Engineer: A histidine sits among methionine, leucine and valine side chains on the strands of our target, the DUF2914 domain-containing protein from Terrabacteria group bacterium ANGP1. A two-helix minibinder is modelled against that site.

The target is: MAKRFDRSLMAGLVLGALIAASSAPPAVARELPLILITLTSPVSRGHDARVAVRTAPGTQCMLLFHYQAGATAKNLAMPKRADDKGRVSWRWRVDPHAVPGSWPIVVHCTDEFKGSVEQRRLEMPFVVR

The starting binder is: MDEFEKEFIKMHQKYVRLERELDKAIAAGSSSSEIAKALKKLDDHKENMNKEYEKYLKKNANQ

Backbone model:
């Protein structure tokens, strides 16, 4: 019977008290994935732009941008459900009268599961020429 | 994150709740009248979100 008599050594290792750092497995927080697949940036005014991301399948996502966008912004804020591979994308034409510059563009994805809200936000610079 | 974005995130979360209510009504075999009411709530909220976003973008353009 092979016996690990290093129990006293393990007891000495316990003085490290890293148990408080590593012994607690249960993280109640849940993280939605949110990864950029593609973004058309920089882009010239009057030209098409696209953003695509990956998240959990079926998660509802929306796109927000802060540059001037006349009628072409219509329905862009509308939530879309990611497909069975977790992909969701938006395509729009950059308003010919948009103000050139570097503007924040945000993808926000959220899921309400068993009364718990899970969400993830991805902010990226979007360069309009 | 500015205050409009925070408010818009809340509207997005409400949209998800309304969509879930519609899905539950369908799954429960609710009457067509109840399903139509849930769908109208969802569509009305969607339109409000779009209108509020358009207002925000117009305001930003004037700054």

How are mutations judged?

Analyst: Every structure is predicted, and every verdict on binding is computed from its interface rather than measured. Each design mutates the best binder so far, the template, and is compared with it.

Engineer: What happens with Asp23 to Tyr in helix 1 and Lys46 to Trp in helix 2?

Analyst: Predicted binding is far weaker. In the template, Asp23 grazes target Arg81 and Lys46 rests against target Met78. The mutant has no reliable placement, so contacts cannot say which bulky ring is responsible.

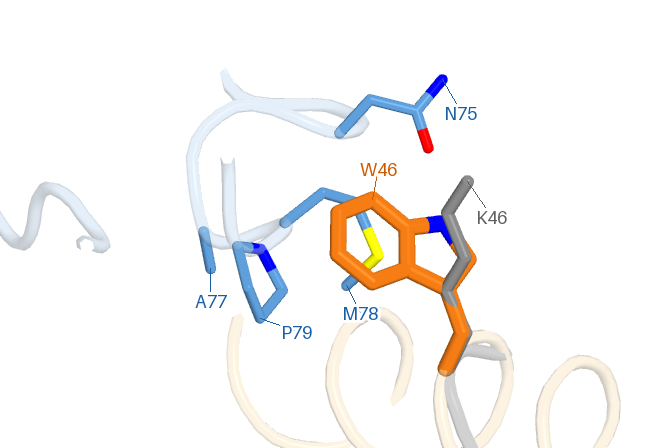
Lys46 to Trp overlaid on the template's pose, with the old side chain gray, the new one orange, and target residues including Met78 and Pro79 blue. These views use one predicted model apiece and draw its polar contacts as dashes; the text counts only contacts that most of the models share.

Engineer: And Glu5 to Tyr, early in helix 1?

Analyst: The calculation disfavors it. Glu5 lies against target Val106 and forms a salt bridge with target Arg121. With tyrosine the binder's position is uncertain, plausibly because that charge pairing is gone.

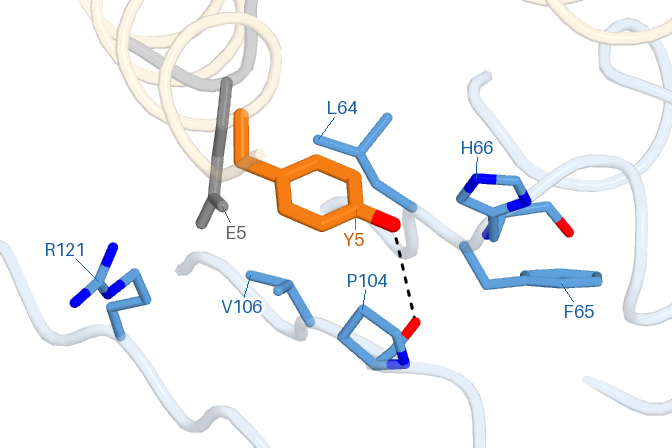
Glu5 to Tyr beside target Leu64, Val106 and Arg121.

Engineer: How about Gln13 to Arg, midway along that helix?

Analyst: Predicted binding is about the same, so the template stays. Gln13 contacts target Thr110 and hydrogen-bonds to target Gln119, whereas arginine only brushes those two and Val117. Binder Arg20 gains packing against target Glu112, which may compensate.

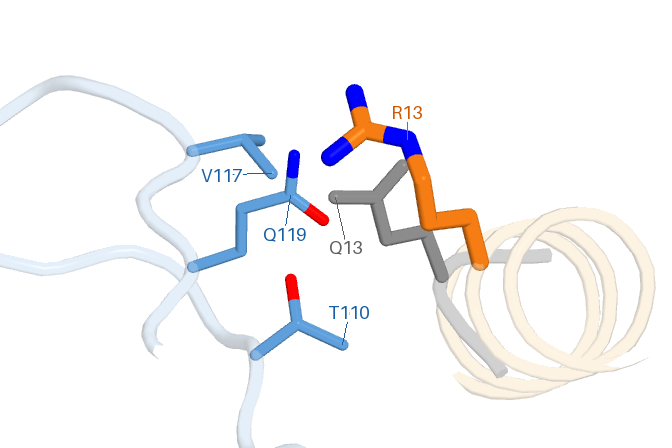
Gln13 to Arg with target Thr110, Val117 and Gln119.

Engineer: What about Met1 to Phe at the N-terminus, with Met49 to Lys in helix 2?

Analyst: That pair is strongly disfavored by the calculation. Met1 leans on target Arg121 and Met49 on target Pro79, and no dependable pose emerges without them. A charge beside the nonpolar proline could be costly, but neither mutation is isolated.

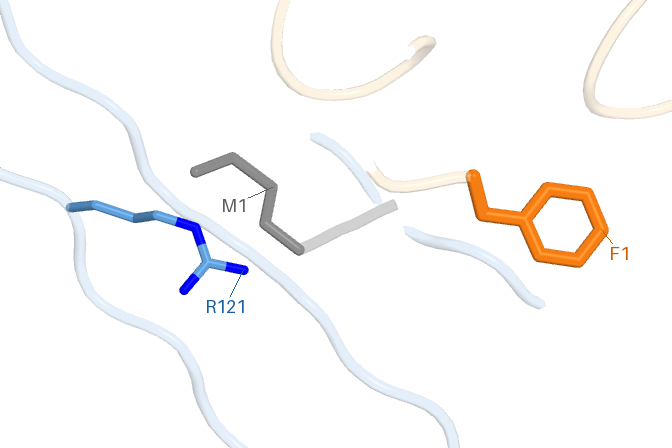
Met1 to Phe overlaid on the template's pose, beside target Arg121.

Engineer: Take Phe8 to Met and Arg20 to Lys, both in helix 1.

Analyst: Predicted binding is stronger, and this design becomes the template. Met8 keeps phenylalanine's contacts with target Met62 and Leu64 but gives up Ala77. Lys20 retains the hydrogen bond to the backbone of target Glu112, packs against that residue, and adds a salt bridge with target Asp111. The new charge pair may help, though the credit belongs to both mutations together.

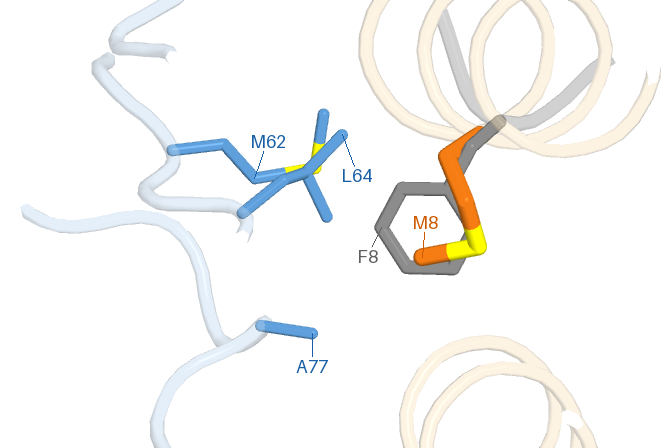
Phe8 to Met with target Met62, Leu64 and Ala77.

Engineer: What comes of His12 to Asn in helix 1, with Lys46 to Gln?

Analyst: Much weaker predicted binding. His12 nestles among target Cys61, Met62, Pro79 and Thr110 and hydrogen-bonds to the site's histidine, His108, while Lys46 meets target Met78. The mutant cannot be placed with confidence, and either loss could be the cause.

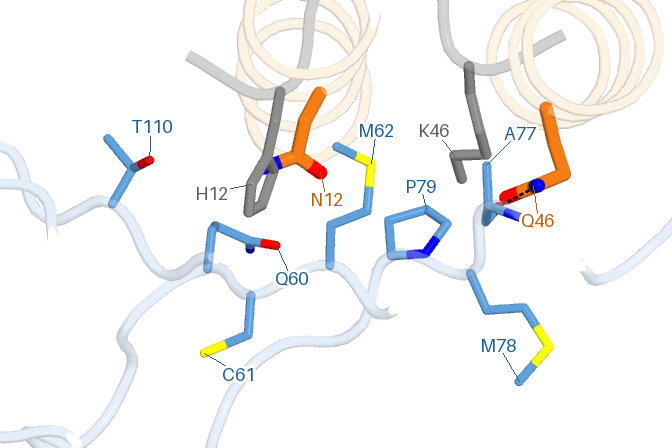
His12 to Asn and Lys46 to Gln, with target Met62, Met78, Pro79 and Thr110.

Engineer: And Glu5 to Arg, with Tyr56 to Val late in helix 2?

Analyst: The calculation heavily disfavors them. The template pairs Glu5 with target Arg121 and hydrogen-bonds Tyr56 to target His66; the mutant has no trustworthy pose. Arginine facing arginine should repel, which fits a preference for an acid here, although Val56 may contribute.

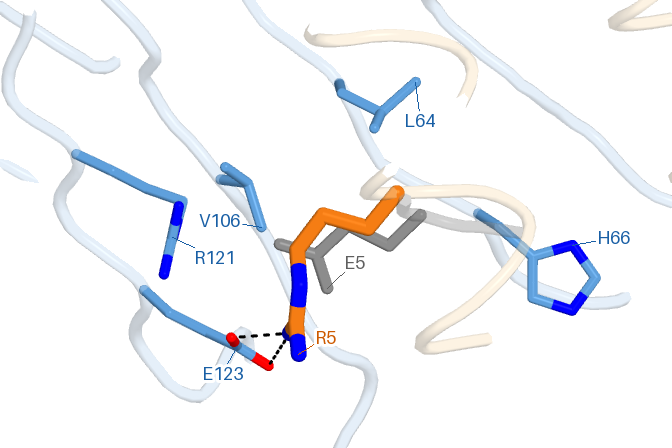
Glu5 to Arg near target Val106, Arg121 and Glu123.

Engineer: How does Tyr56 to His fare?

Analyst: Predicted binding is essentially unchanged, and the template keeps tyrosine. The hydrogen bond to target His66 gives way to faint contact with target Phe65, His66 and Tyr67, suggesting that this bond matters little.

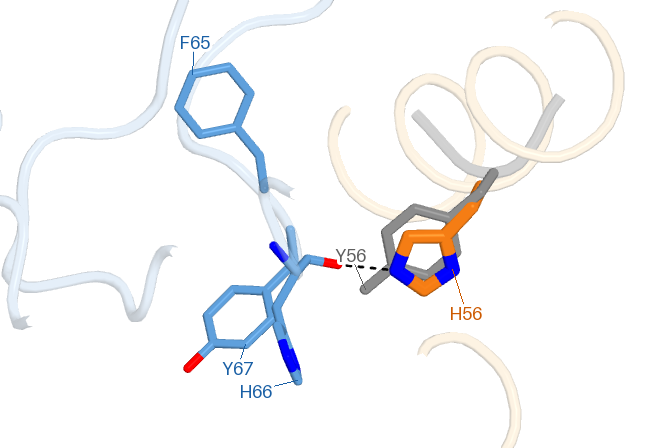
Tyr56 to His beside target Phe65, His66 and Tyr67.

Engineer: What of His12 to Arg with Gln13 to Lys?

Analyst: Binding is predicted to be far weaker. The original pair hydrogen-bonds to target His108 and Gln119, respectively, while the replacements leave the pose unresolved. Long cationic side chains may fit poorly here. Since position 13 tolerates arginine, suspicion falls more on position 12.

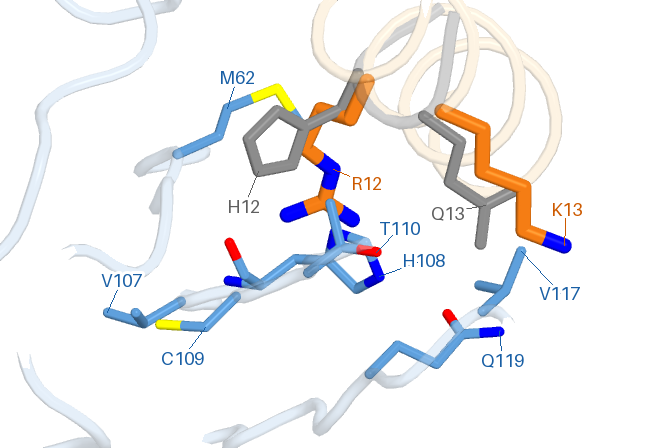
His12 to Arg and Gln13 to Lys overlaid on the template's pose, with target Met62, His108, Thr110 and Gln119.

Engineer: And Lys46 to Phe by itself?

Analyst: It is sharply disfavored by the calculation. Lysine lies against target Met78, and phenylalanine yields no convincing pose. A nonpolar neighbor need not welcome a ring: lysine's flexible hydrocarbon stem may pack there while its charge stays in water.

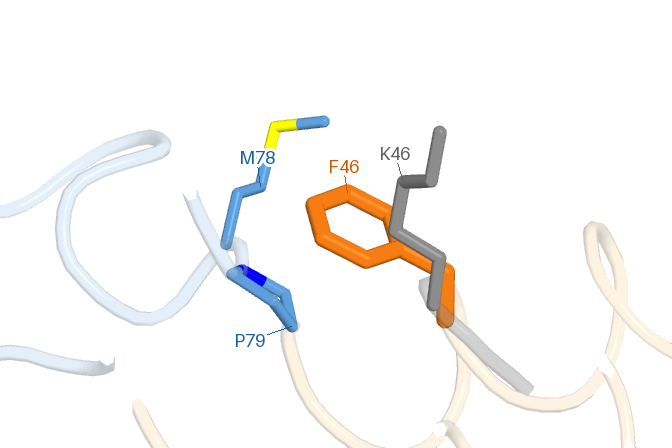
Lys46 to Phe overlaid on the template's pose, with target Met78 and Pro79.

Engineer: Consider Gln13 to Glu, with Leu57 to Phe in helix 2.

Analyst: Predicted binding is weaker. Glu13 keeps the hydrogen bond to target Gln119 but loses Thr110. Leu57 touches target Ala73, and phenylalanine additionally reaches Phe65, Tyr67 and Ala69; binder Glu19 also gains packing against target Gln60. Those gains do not explain the decline, and either mutation could cause it.

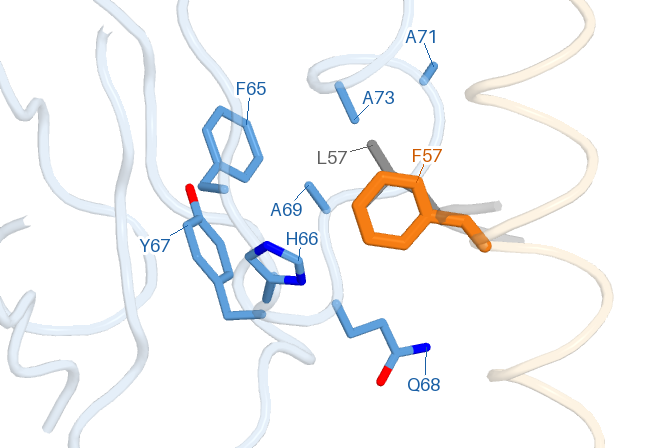
Leu57 to Phe with target Phe65, Tyr67, Ala69 and Ala73.

Engineer: What does Gln13 to Val do?

Analyst: The calculation favors it, so it joins the template. Valine gives up the hydrogen bond to target Gln119, keeps Thr110 and adds Val117. Binder Val16 and Glu19 also settle against target Thr110 and Gln60, respectively. Compact nonpolar packing apparently suits this spot better than glutamine, arginine or glutamate does.

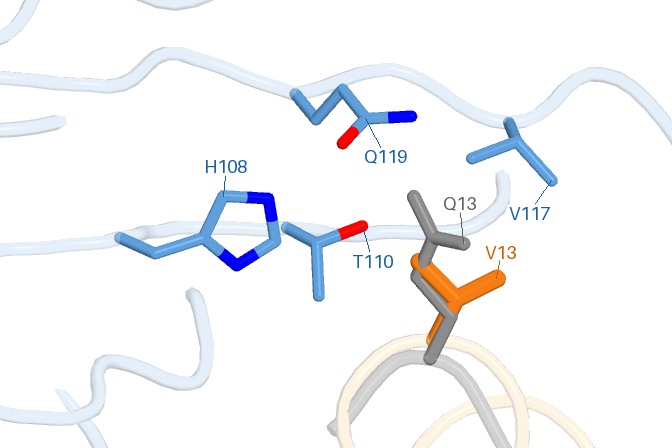
Gln13 to Val with target Thr110, Val117 and Gln119.

Engineer: How about His12 to Asn, now with Tyr56 to Phe?

Analyst: This design has weaker predicted binding. Asn12 preserves histidine's hydrogen bonds to target His108 and the Gln60 backbone, but loses packing against Cys61, Pro79 and His108. Phe56 still touches target His66 without hydrogen-bonding. Binder Glu19 also lets go of target Gln60, and binder Tyr53 loses its bond to the target's Phe65 backbone. Histidine's ring may supply packing that an amide cannot, though the mutations are not separated.

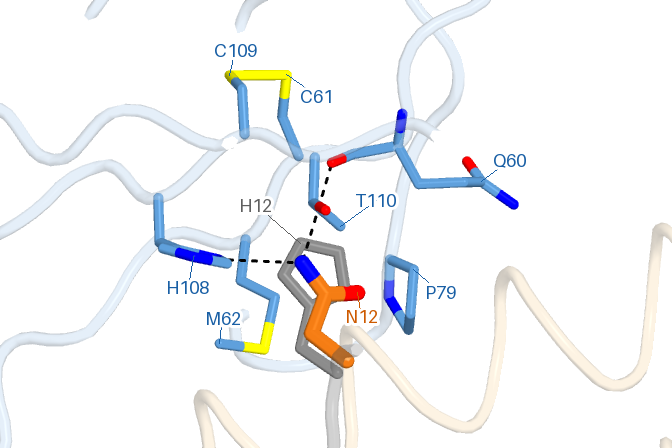
His12 to Asn among target Gln60, Met62, Pro79, His108 and Thr110.

Engineer: And Asn50 to Glu with Tyr53 to Val, both in helix 2?

Analyst: Predicted binding is far stronger, and both enter the template. Position 50 contacts target Met78 before and after. Tyr53 lies against target Leu64, Ala73 and Ala77 and bonds to the Phe65 backbone; valine instead meets target Lys74. Binder Met1 gains target Leu64, Phe65 and Val106, while binder Tyr56 loses its hydrogen bond to target His66. Removing the ring may let the binder reseat, but Glu50 could matter too.

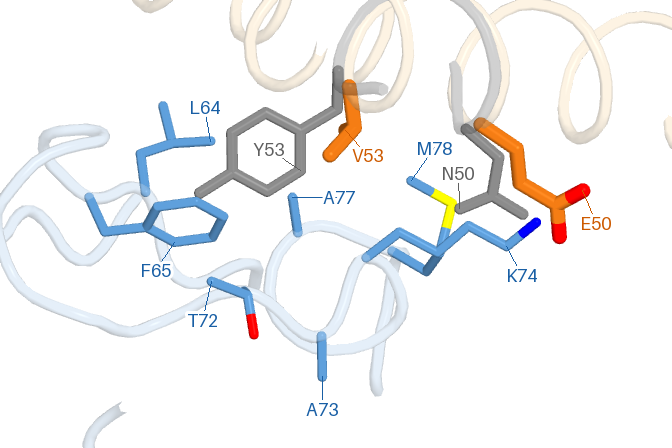
Tyr53 to Val and Asn50 to Glu, with target Leu64, Lys74, Ala77 and Met78.

Engineer: What follows from Arg17 to Leu in helix 1, with Val53 to Ile?

Analyst: The pair is disfavored by the calculation. Leu17 packs against target Glu112, which arginine only skims. Ile53 trades target Lys74 for slight contact with Ala77 and Met78. Binder Ile9 and Tyr56 lose packing against target Met62 and His66, respectively. Extra bulk at 53 may shift the helices, or losing a positive charge near target Glu112 may hurt.

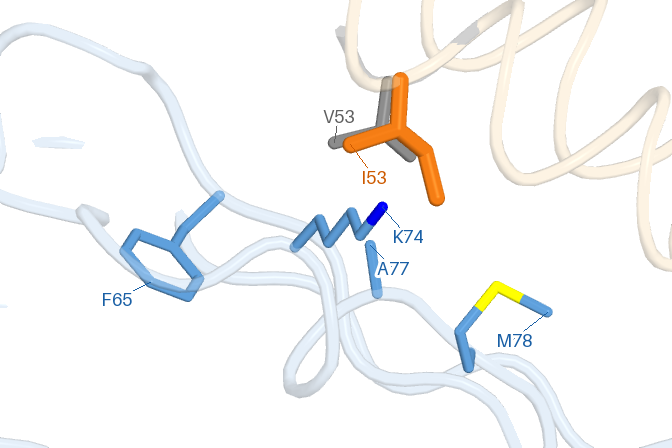
Val53 to Ile near target Lys74, Ala77 and Met78.

Engineer: And Lys41 to Arg in helix 2?

Analyst: Predicted binding holds about level, and the template stays. Neither side chain touches the target consistently, which probably explains the indifference, although binder Tyr56 loses packing against target His66.

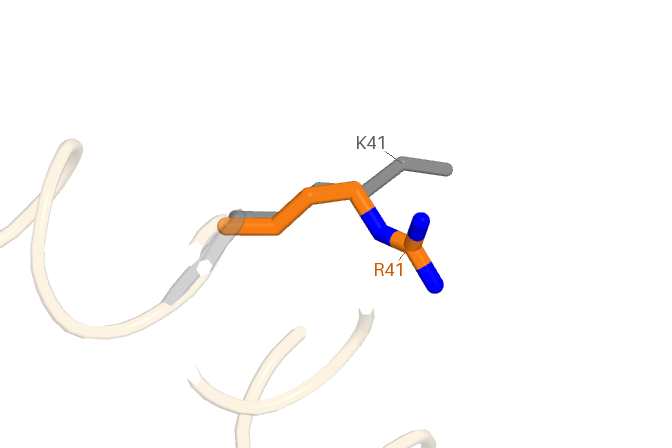
Lys41 to Arg, with no target residue close enough to be drawn.

Engineer: Which design is best overall?

Analyst: The one carrying Phe8 to Met, Gln13 to Val, Arg20 to Lys, Asn50 to Glu and Tyr53 to Val. Its interface is confidently modelled, with far stronger predicted binding than the start.

Its sequence is: MDEFEKEMIKMHVKYVRLEKELDKAIAAGSSSSEIAKALKKLDDHKENMEKEVEKYLKKNANQ

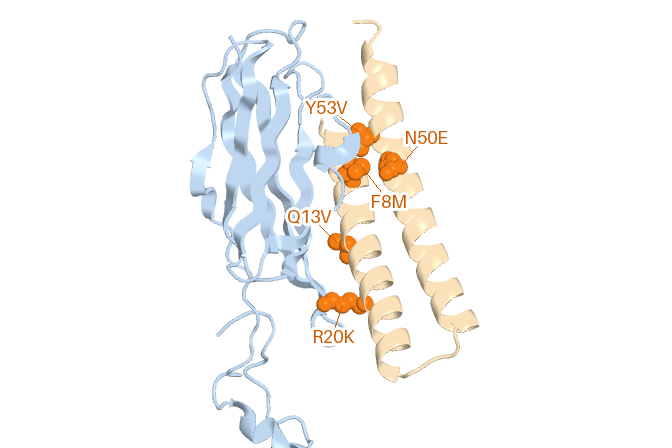
The final complex, with the target pale blue, the binder pale orange and side chains that differ from the start as orange spheres.

Engineer: So what does this target want from a binder?

Analyst: The predictions favor a first helix centered on His12, which both packs and hydrogen-bonds at target His108. Nonpolar Met1, Phe4, Met8, Ile9 and Val13 cover target Met62, Leu64, Val106 and Val117. Complementary charges flank them: binder Glu5, Glu19 and Lys20 pair with target Arg121, Arg81 and Asp111, respectively.

On helix 2, they favor flexible Lys46, Met49 and Glu50 around target Met78, and small Val53 with acidic Glu54 at target Lys74. Binder Tyr56 and Leu57 meet target Tyr67.

The calculation disfavors tyrosine at binder position 5 and phenylalanine at 46. Paired mutations also caution, less directly, against replacing His12, putting a charge at 49 or enlarging Val53.